Scientist: The target is an NTF2 domain-containing protein from Aphidomorpha.

Target sequence: MNDNLENEELTVLKFVQDFFNSYDKNRHILHTLFPEDGTFVVLGNRMVGHSSIQQAMLTMATTTHQLFSIDINSLDMRMPEKVSMYQVLCAGDVEFGSDAQIHGFTATLLVYFQRPNVLNVVSFDERCQWPKLS

Starting minibinder: MEELIKKLDKILEDLPEEIRTGIYYATLNMMAFGSYPGKKDMTVEERVERLKQDFSSLSDEFIEKIKEVAEEYEASQ

Backbone model:
Amino acid sequence: MNDNLENEELTVLKFVQDFFNSYDKNRHILHTLFPEDGTFVVLGNRMVGHSSIQQAMLTMATTTHQLFSIDINSLDMRMPEKVSMYQVLCAGDVEFGSDAQIHGFTATLLVYFQRPNVLNVVSFDERCQWPKLS
Amino acid sequence: MEELIKKLDKILEDLPEEIRTGIYYATLNMMAFGSYPGKKDMTVEERVERLKQDFSSLSDEFIEKIKEVAEEYEASQ
């Protein structure tokens, strides 16, 4: 069973990896990983709710993320017994569009986890950095 | 909930892995909680129809199996 902390973190880790895979390869369904009032922020643009997120994902440049680090931290919040919240910090590289321009990125996810396997992203915030000059 | 998750896993095992993961998370959120926290005005049928719209490659047969699991869960609340 997945009720110890290490198994729970592995489940959250897999979910975060699946989230970025959907973002890159199945973006038309990414909104379904959020609650109906979830928030998605990228490059300073804030989308709230499934319709707004879905529309943004269909109009944004294509992406390819490579995750170099994923830090999972449980939040000390009062939650129902079967519910945990996680703040997940991600860092890596992202390529936008066919131009293959690579940027460093950081992302913060607020992940809702209800045992045994219900997960969603309450909020997602991604910030991109300009490539370093050589 | 755990028994319903096992039924869902069995329904989804026939799907390609790429599609399976997205549908898995979406279905659990739509069924298990009053799915999509903050929204409780949707019936099981409405939630399943949203899932069908979001995952348009699903056959009607798959949708009906998912609906049966969701109805069983709601009846158990």
């Amino acid at each position: 069973m997945n009720d110890n902390l290490e198994n729970e973190e592995l489940t959250v880790l897999k979910f975060v990896q699946d989230f970025f895979n959907s973002y890159d390869k199945n973006r038309h369904i990414l909104h379904t990983l959020f609650p109906e009032d979830g928030t998605f922020v990228v490059l300073g643009n804030r989308m709230v709710g499934h319709s707004s997120i879905q529309q943004a994902m269909l109009t944004m440049a294509t992406t390819t993320h490579q995750l170099f680090s994923i830090d999972i931290n449980s939040l000390d919040m009062r939650m129902p017994e079967k519910v945990s919240m996680y703040q997940v910090l991600c860092a890596g590289d992202v390529e936008f569009g066919s131009d293959a321009q690579i940027h460093g990125f950081t992302a913060t996810l607020l992940v809702y986890f209800q045992r045994p396997n219900v997960l969603n992203v309450v909020s997602f915030d991604e910030r991109c950095q300009w490539p370093k000059l050589s | 909930m755990e028994e319903l998750i096992k039924k869902l896993d069995k329904i989804l095992e026939d799907l390609p892995e790429e599609i399976r993961t997205g549908i898995y998370y979406a279905t659990l959120n739509m069924m298990a909680f009053g799915s999509y926290p903050g929204k409780k005005d949707m019936t099981v049928e409405e939630r399943v129809e949203r899932l069908k719209q979001d995952f348009s490659s699903l056959s009607d047969e798959f949708i009906e199996k998912i609906k049966e699991v969701a109805e069983e869960y709601e009846a158990s609340q």

Colleague: All structures and binding outcomes here are computed predictions, not measurements.

Scientist: The first trial is D54F, in the binder's third helix. D54 hydrogen-bonds to target H31 and rests against H31 and T32. What happens?

Colleague: It is predicted to be harmful, and the binder can't be placed reliably. Phenylalanine probably costs the hydrogen bond while adding bulk at a polar spot.

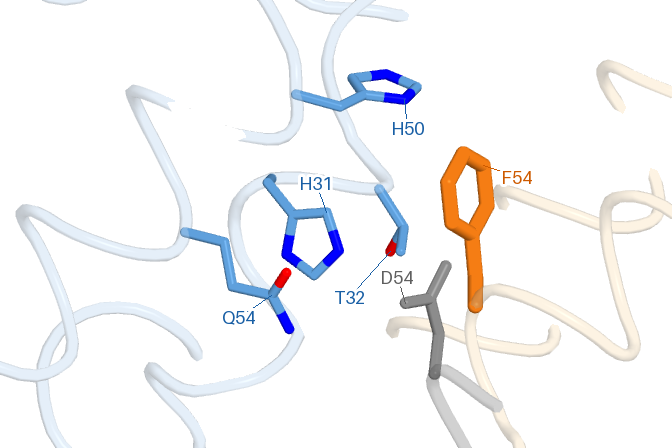
D54F is shown near target H31, T32 and H50, with the old side chain gray, the new one orange and target residues blue. Dashes in these pictures mark polar contacts in a single prediction; the discussion ignores those that don't recur across predictions.

Scientist: What about A26Y with R50N? Binder A26 grazes target T32, while R50 forms a salt bridge with target E36 and a hydrogen bond to H50.

Colleague: The pair is predicted to be harmful, with no dependable binding geometry. Asparagine can't keep the salt bridge and tyrosine may crowd T32, but either could be responsible.

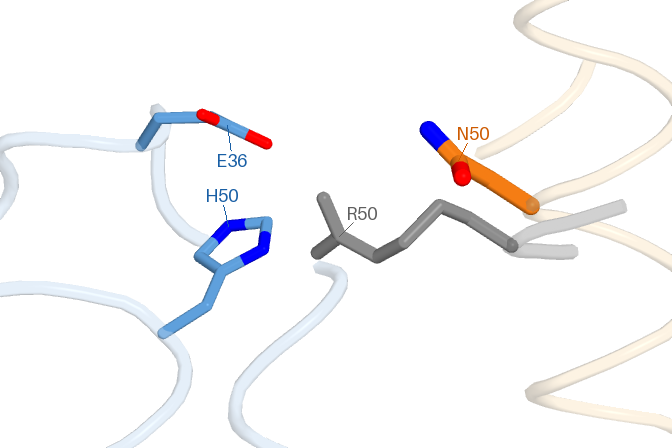
R50N is shown with target E36 and H50.

Scientist: And N29M with F33Y? N29, in the binder's second helix, hydrogen-bonds to target N120 and the L119 backbone. Binder loop residue F33 has no consistent contact.

Colleague: Together they are predicted to be harmful, and the complex is uncertain. Methionine lacks the amide that makes those bonds, a plausible cause, though F33Y may contribute.

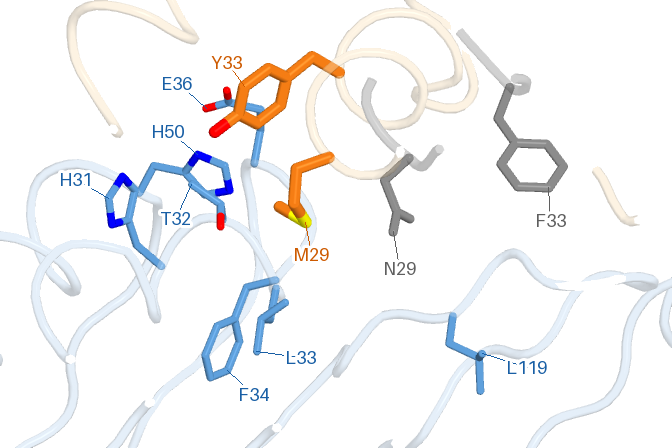
N29M and F33Y are overlaid on the parent's pose, near target residues including L33, E36 and L119.

Scientist: Next come L28I and K39V. Binder L28 lies against target N117, and K39 just brushes target E36.

Colleague: This combination is predicted to be harmful. No trustworthy arrangement emerges, so contacts can't tell us why.

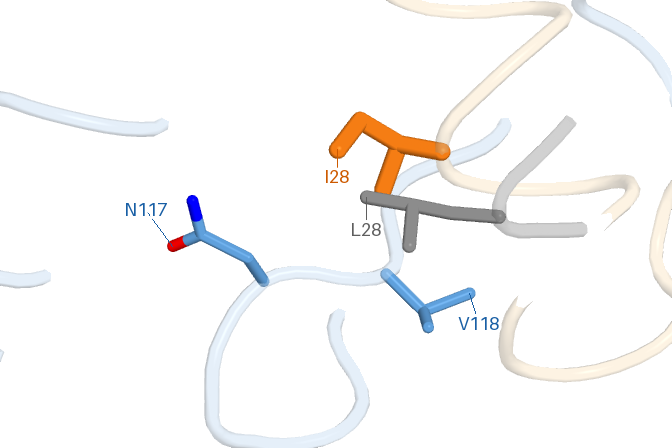
L28I appears beside target N117 and V118.

Scientist: How about N29F with P37H? Binder N29 has its bonds to target L119 and N120, and P37, in a binder loop, has no stable partner.

Colleague: Harmful, according to the prediction, which leaves the binder's placement unresolved. Like methionine, phenylalanine can't replace the amide's hydrogen bonds, but again a second substitution shares the suspicion.

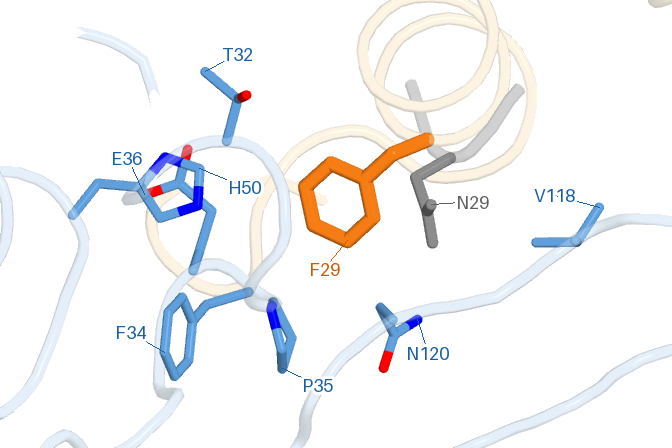
N29F is overlaid on the parent's pose, with target residues including V118 and N120.

Scientist: What does L58V do? That binder loop leucine makes no lasting contact with the target.

Colleague: It is predicted to be very helpful, and this variant becomes the parent sequence. Valine makes no lasting contact either, and binder N29 loses its packing against target N120, so the contacts don't explain the gain. A smaller side chain might suit the binder's own fold.

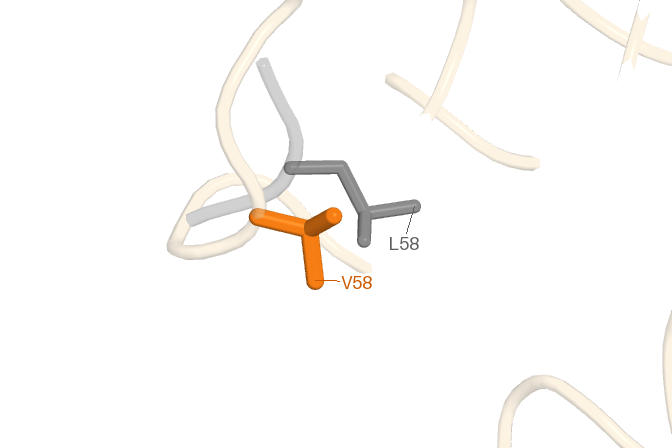
L58V is shown with no target residue close enough to draw.

Scientist: On that parent, what about L28E? This leucine in the binder's second helix leans on target N117.

Colleague: The substitution is predicted to be harmful. Glutamate lies against target V118 instead, and a charge probably sits poorly beside that nonpolar side chain.

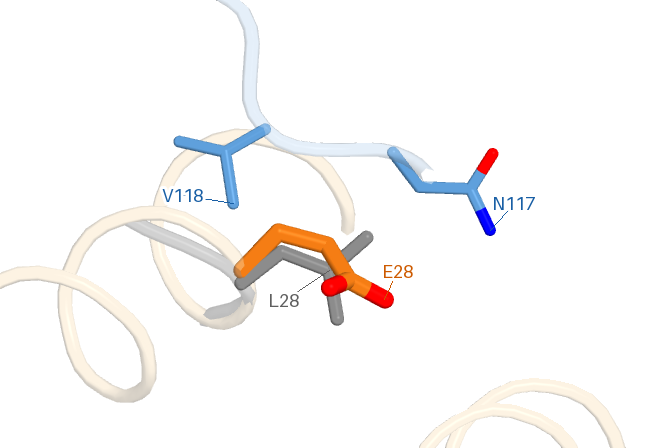
L28E is drawn with target N117 and V118.

Scientist: And L28N, replacing the same contact with target N117?

Colleague: That too is predicted to be harmful. Asparagine still touches N117 and hydrogen-bonds to its backbone, but binder Y24 loses its own bond to N117. Trading one bond for another apparently doesn't make up for leucine's nonpolar surface.

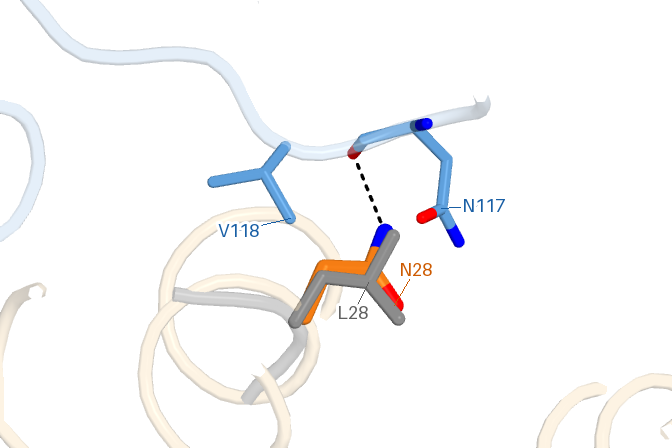
L28N is drawn with target N117 and V118.

Scientist: The next trial combines Y25R and P37G. Binder Y25 nestles against target F15, D18 and L33 and hydrogen-bonds to D18. Binder P37 now shares a backbone-to-backbone hydrogen bond with target E36.

Colleague: They are predicted to be very harmful, leaving no credible docking. Arginine could in principle pair with D18, but may be a poor replacement for an aromatic ring against F15 and L33. This trial alone can't apportion the blame.

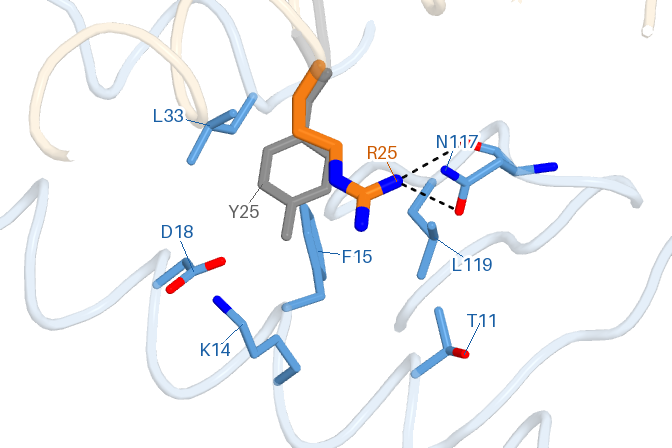
Y25R is shown among target residues including F15, D18 and L33.

Scientist: What about P37I alone, at the proline whose backbone bonds to target E36?

Colleague: Isoleucine there is predicted to be harmful. It settles against target F34, P35 and H50, without the E36 bond. A bulky, branched residue may keep the loop's backbone from its partner.

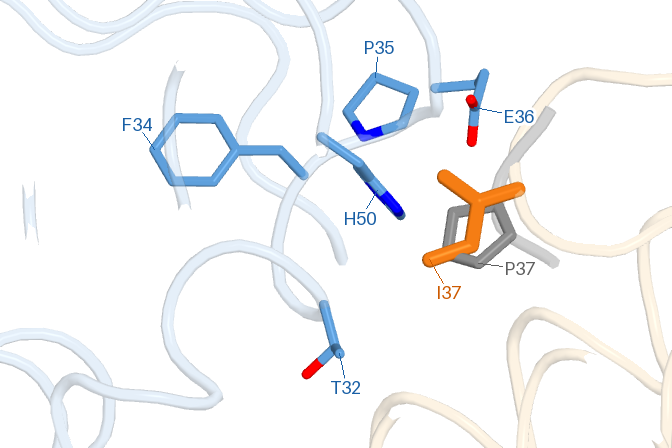
P37I appears with target F34, P35, E36 and H50.

Scientist: And D9E with G22V? D9, in the binder's first helix, has no regular target contact. G22, in its second, only skims target I29 and T32.

Colleague: The pair is predicted to be helpful, and both enter the parent sequence. V22 fits against target I29 and L33, while E9 still has no partner. Covering that hydrophobic patch is the likelier explanation, although the two substitutions aren't separated.

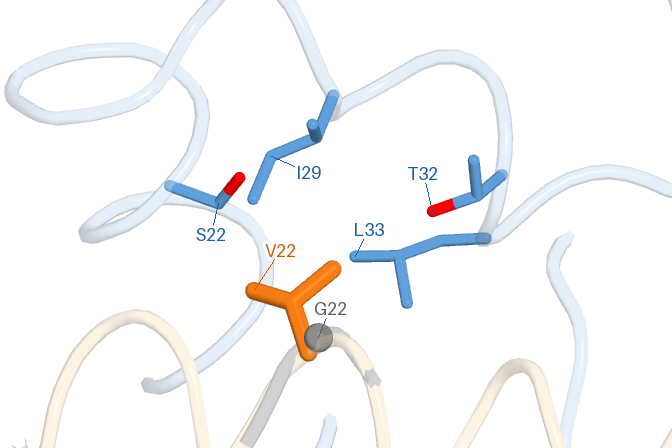
G22V is shown with target S22, I29, T32 and L33.

Scientist: How do Y25G and R50K fare? Binder Y25 now touches target L119 as well as F15, D18 and L33, keeping its D18 bond. Binder R50 is salt-bridged to target E36.

Colleague: They are predicted to be severely harmful, and no reliable complex forms in the model. Glycine removes the ring and hydroxyl and tends to destabilize helices. Lysine keeps the charge, so I suspect Y25G more, without proof.

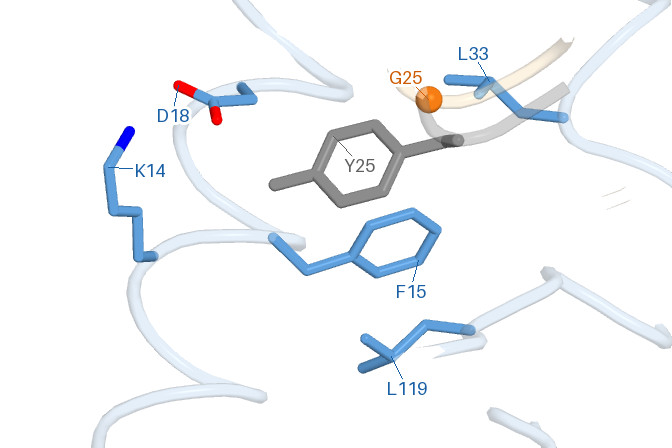
Y25G is drawn with target F15, D18, L33 and L119.

Scientist: What about D54T? The binder's aspartate still hydrogen-bonds to target H31 and contacts H31 and T32.

Colleague: It is predicted to be very harmful. Threonine hardly reaches target I29, H31 and T32. Elsewhere, binder E18, V22 and Y25 lose contact with target K25, L33 and L119, respectively. That suggests the H31 bond helps seat the wider interface.

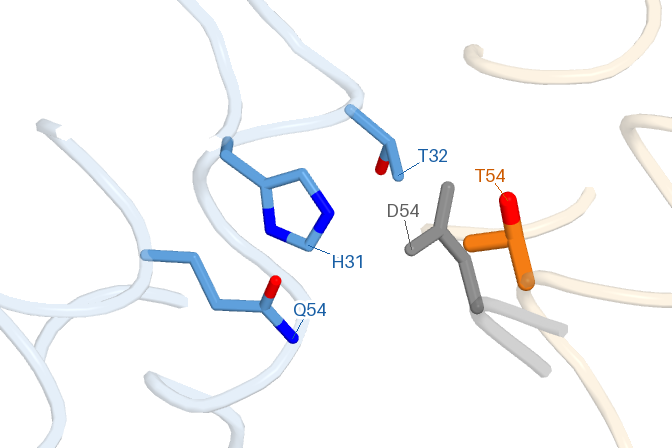
D54T appears beside target H31, T32 and Q54.

Scientist: And V22G with L28I? Binder V22 covers target I29 and L33, and L28 meets target N117.

Colleague: Strongly harmful is the prediction. G22 only grazes I29, while I28 touches target N117 and V118. Binder I5 gains contact with N117, but binder E18 and D54 lose packing against target K25 and H31. Uncovering the hydrophobic patch probably matters, though L28I may add to the damage.

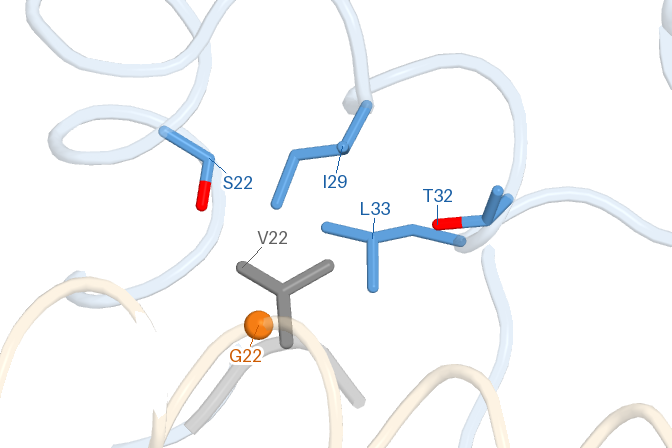
V22G is shown with target S22, I29, T32 and L33.

Scientist: What does P37G do by itself? In the current parent, the proline rests against target P35 and H50.

Colleague: It is predicted to be helpful and joins the parent sequence. The backbones of binder G37 and G38 both hydrogen-bond to target E36, although binder E18 and T21 lose contact with target K25 and D18. Glycine's flexibility probably lets the loop approach E36. This also points to Y25R as the problem in the earlier pairing, albeit on a different parent.

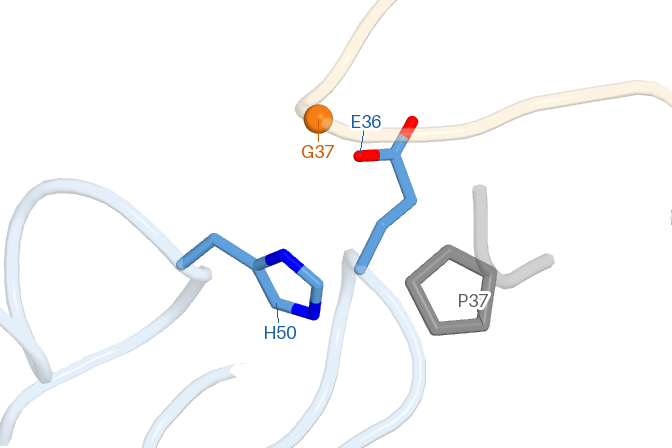
P37G is shown near target E36 and H50, with the old binder overlaid on the new pose.

Scientist: How about Y36F? This binder loop tyrosine has only glancing contact with target T32, E36 and H50.

Colleague: Removing its hydroxyl is predicted to be very harmful. Phenylalanine retains just a faint contact with E36. Such light contacts don't explain so large an effect.

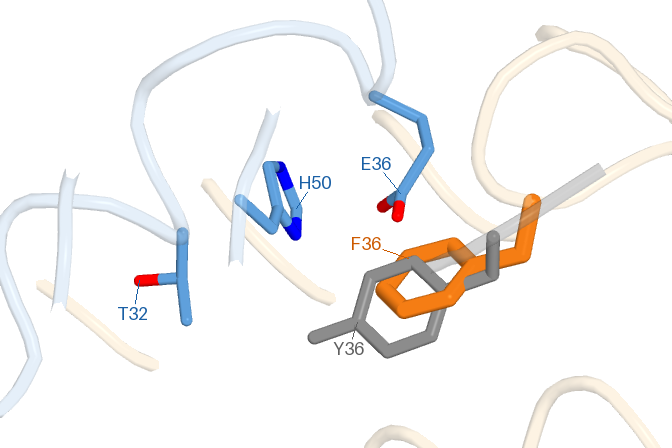
Y36F is drawn with target T32, E36 and H50.

Scientist: And K39I with D54L? Binder K39 now has no persistent contact, while D54 bonds to target H31 and lies against H31 and T32.

Colleague: The combination is predicted to be very harmful. I39 finds no partner, and L54 contacts target T32 and H50 rather than H31. Binder G38 loses its bond to target E36. The binder gains an E18 backbone bond to target N26, T21 contact with target D18 and an R50 salt bridge to E36, yet these don't compensate. Losing the H31 bond is the likely cause, as with threonine, though K39I isn't excluded.

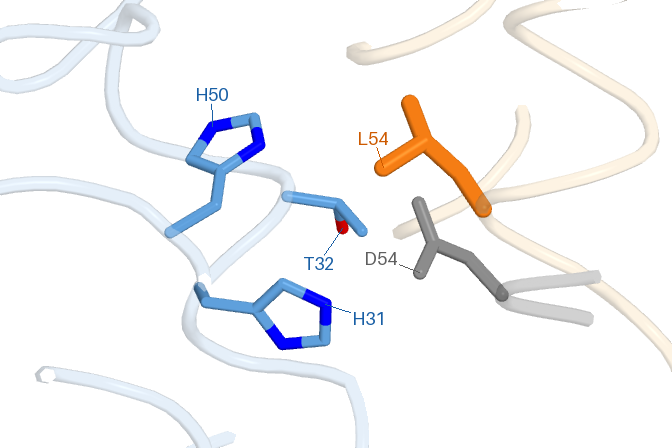
D54L appears with target H31, T32 and H50.

Scientist: Which design comes out best overall?

Colleague: The one carrying D9E, G22V, P37G and L58V. It is predicted to be far better than the start, with a confidently modelled interface.

Best sequence: MEELIKKLEKILEDLPEEIRTVIYYATLNMMAFGSYGGKKDMTVEERVERLKQDFSSVSDEFIEKIKEVAEEYEASQ

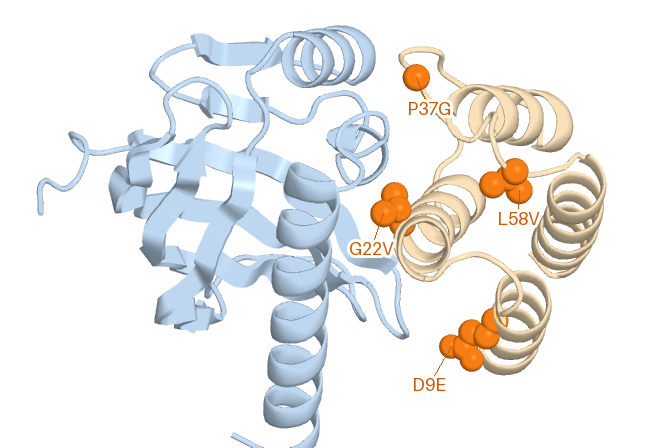
The whole final complex is shown with the target pale blue, the binder pale orange and side chains that differ from the start as orange spheres.

Scientist: So what does this target want from a binder?

Colleague: The predictions favor a second helix that combines nonpolar contact with well-placed hydrogen bonds. That means a small hydrophobic residue such as valine at 22 for target I29 and L33, and tyrosine at 25 to meet target F15, L33 and L119 while bonding to D18. Binder Y24 and L28 engage target N117, and binder N29 bonds to target L119 and N120. The evidence for positions 22, 25 and 29 comes from paired substitutions, so it is less certain.

Beyond that helix, they favor aspartate at 54 for target H31 and glycine at 37, whose backbone reaches target E36. Tyrosine at 36 and valine at 58 are preferred for reasons the contacts don't reveal. They argue against replacing binder Y25 or D54, putting polar residues at 28 or nonpolar ones at 29, adding bulk at 37, and removing the hydroxyl at 36.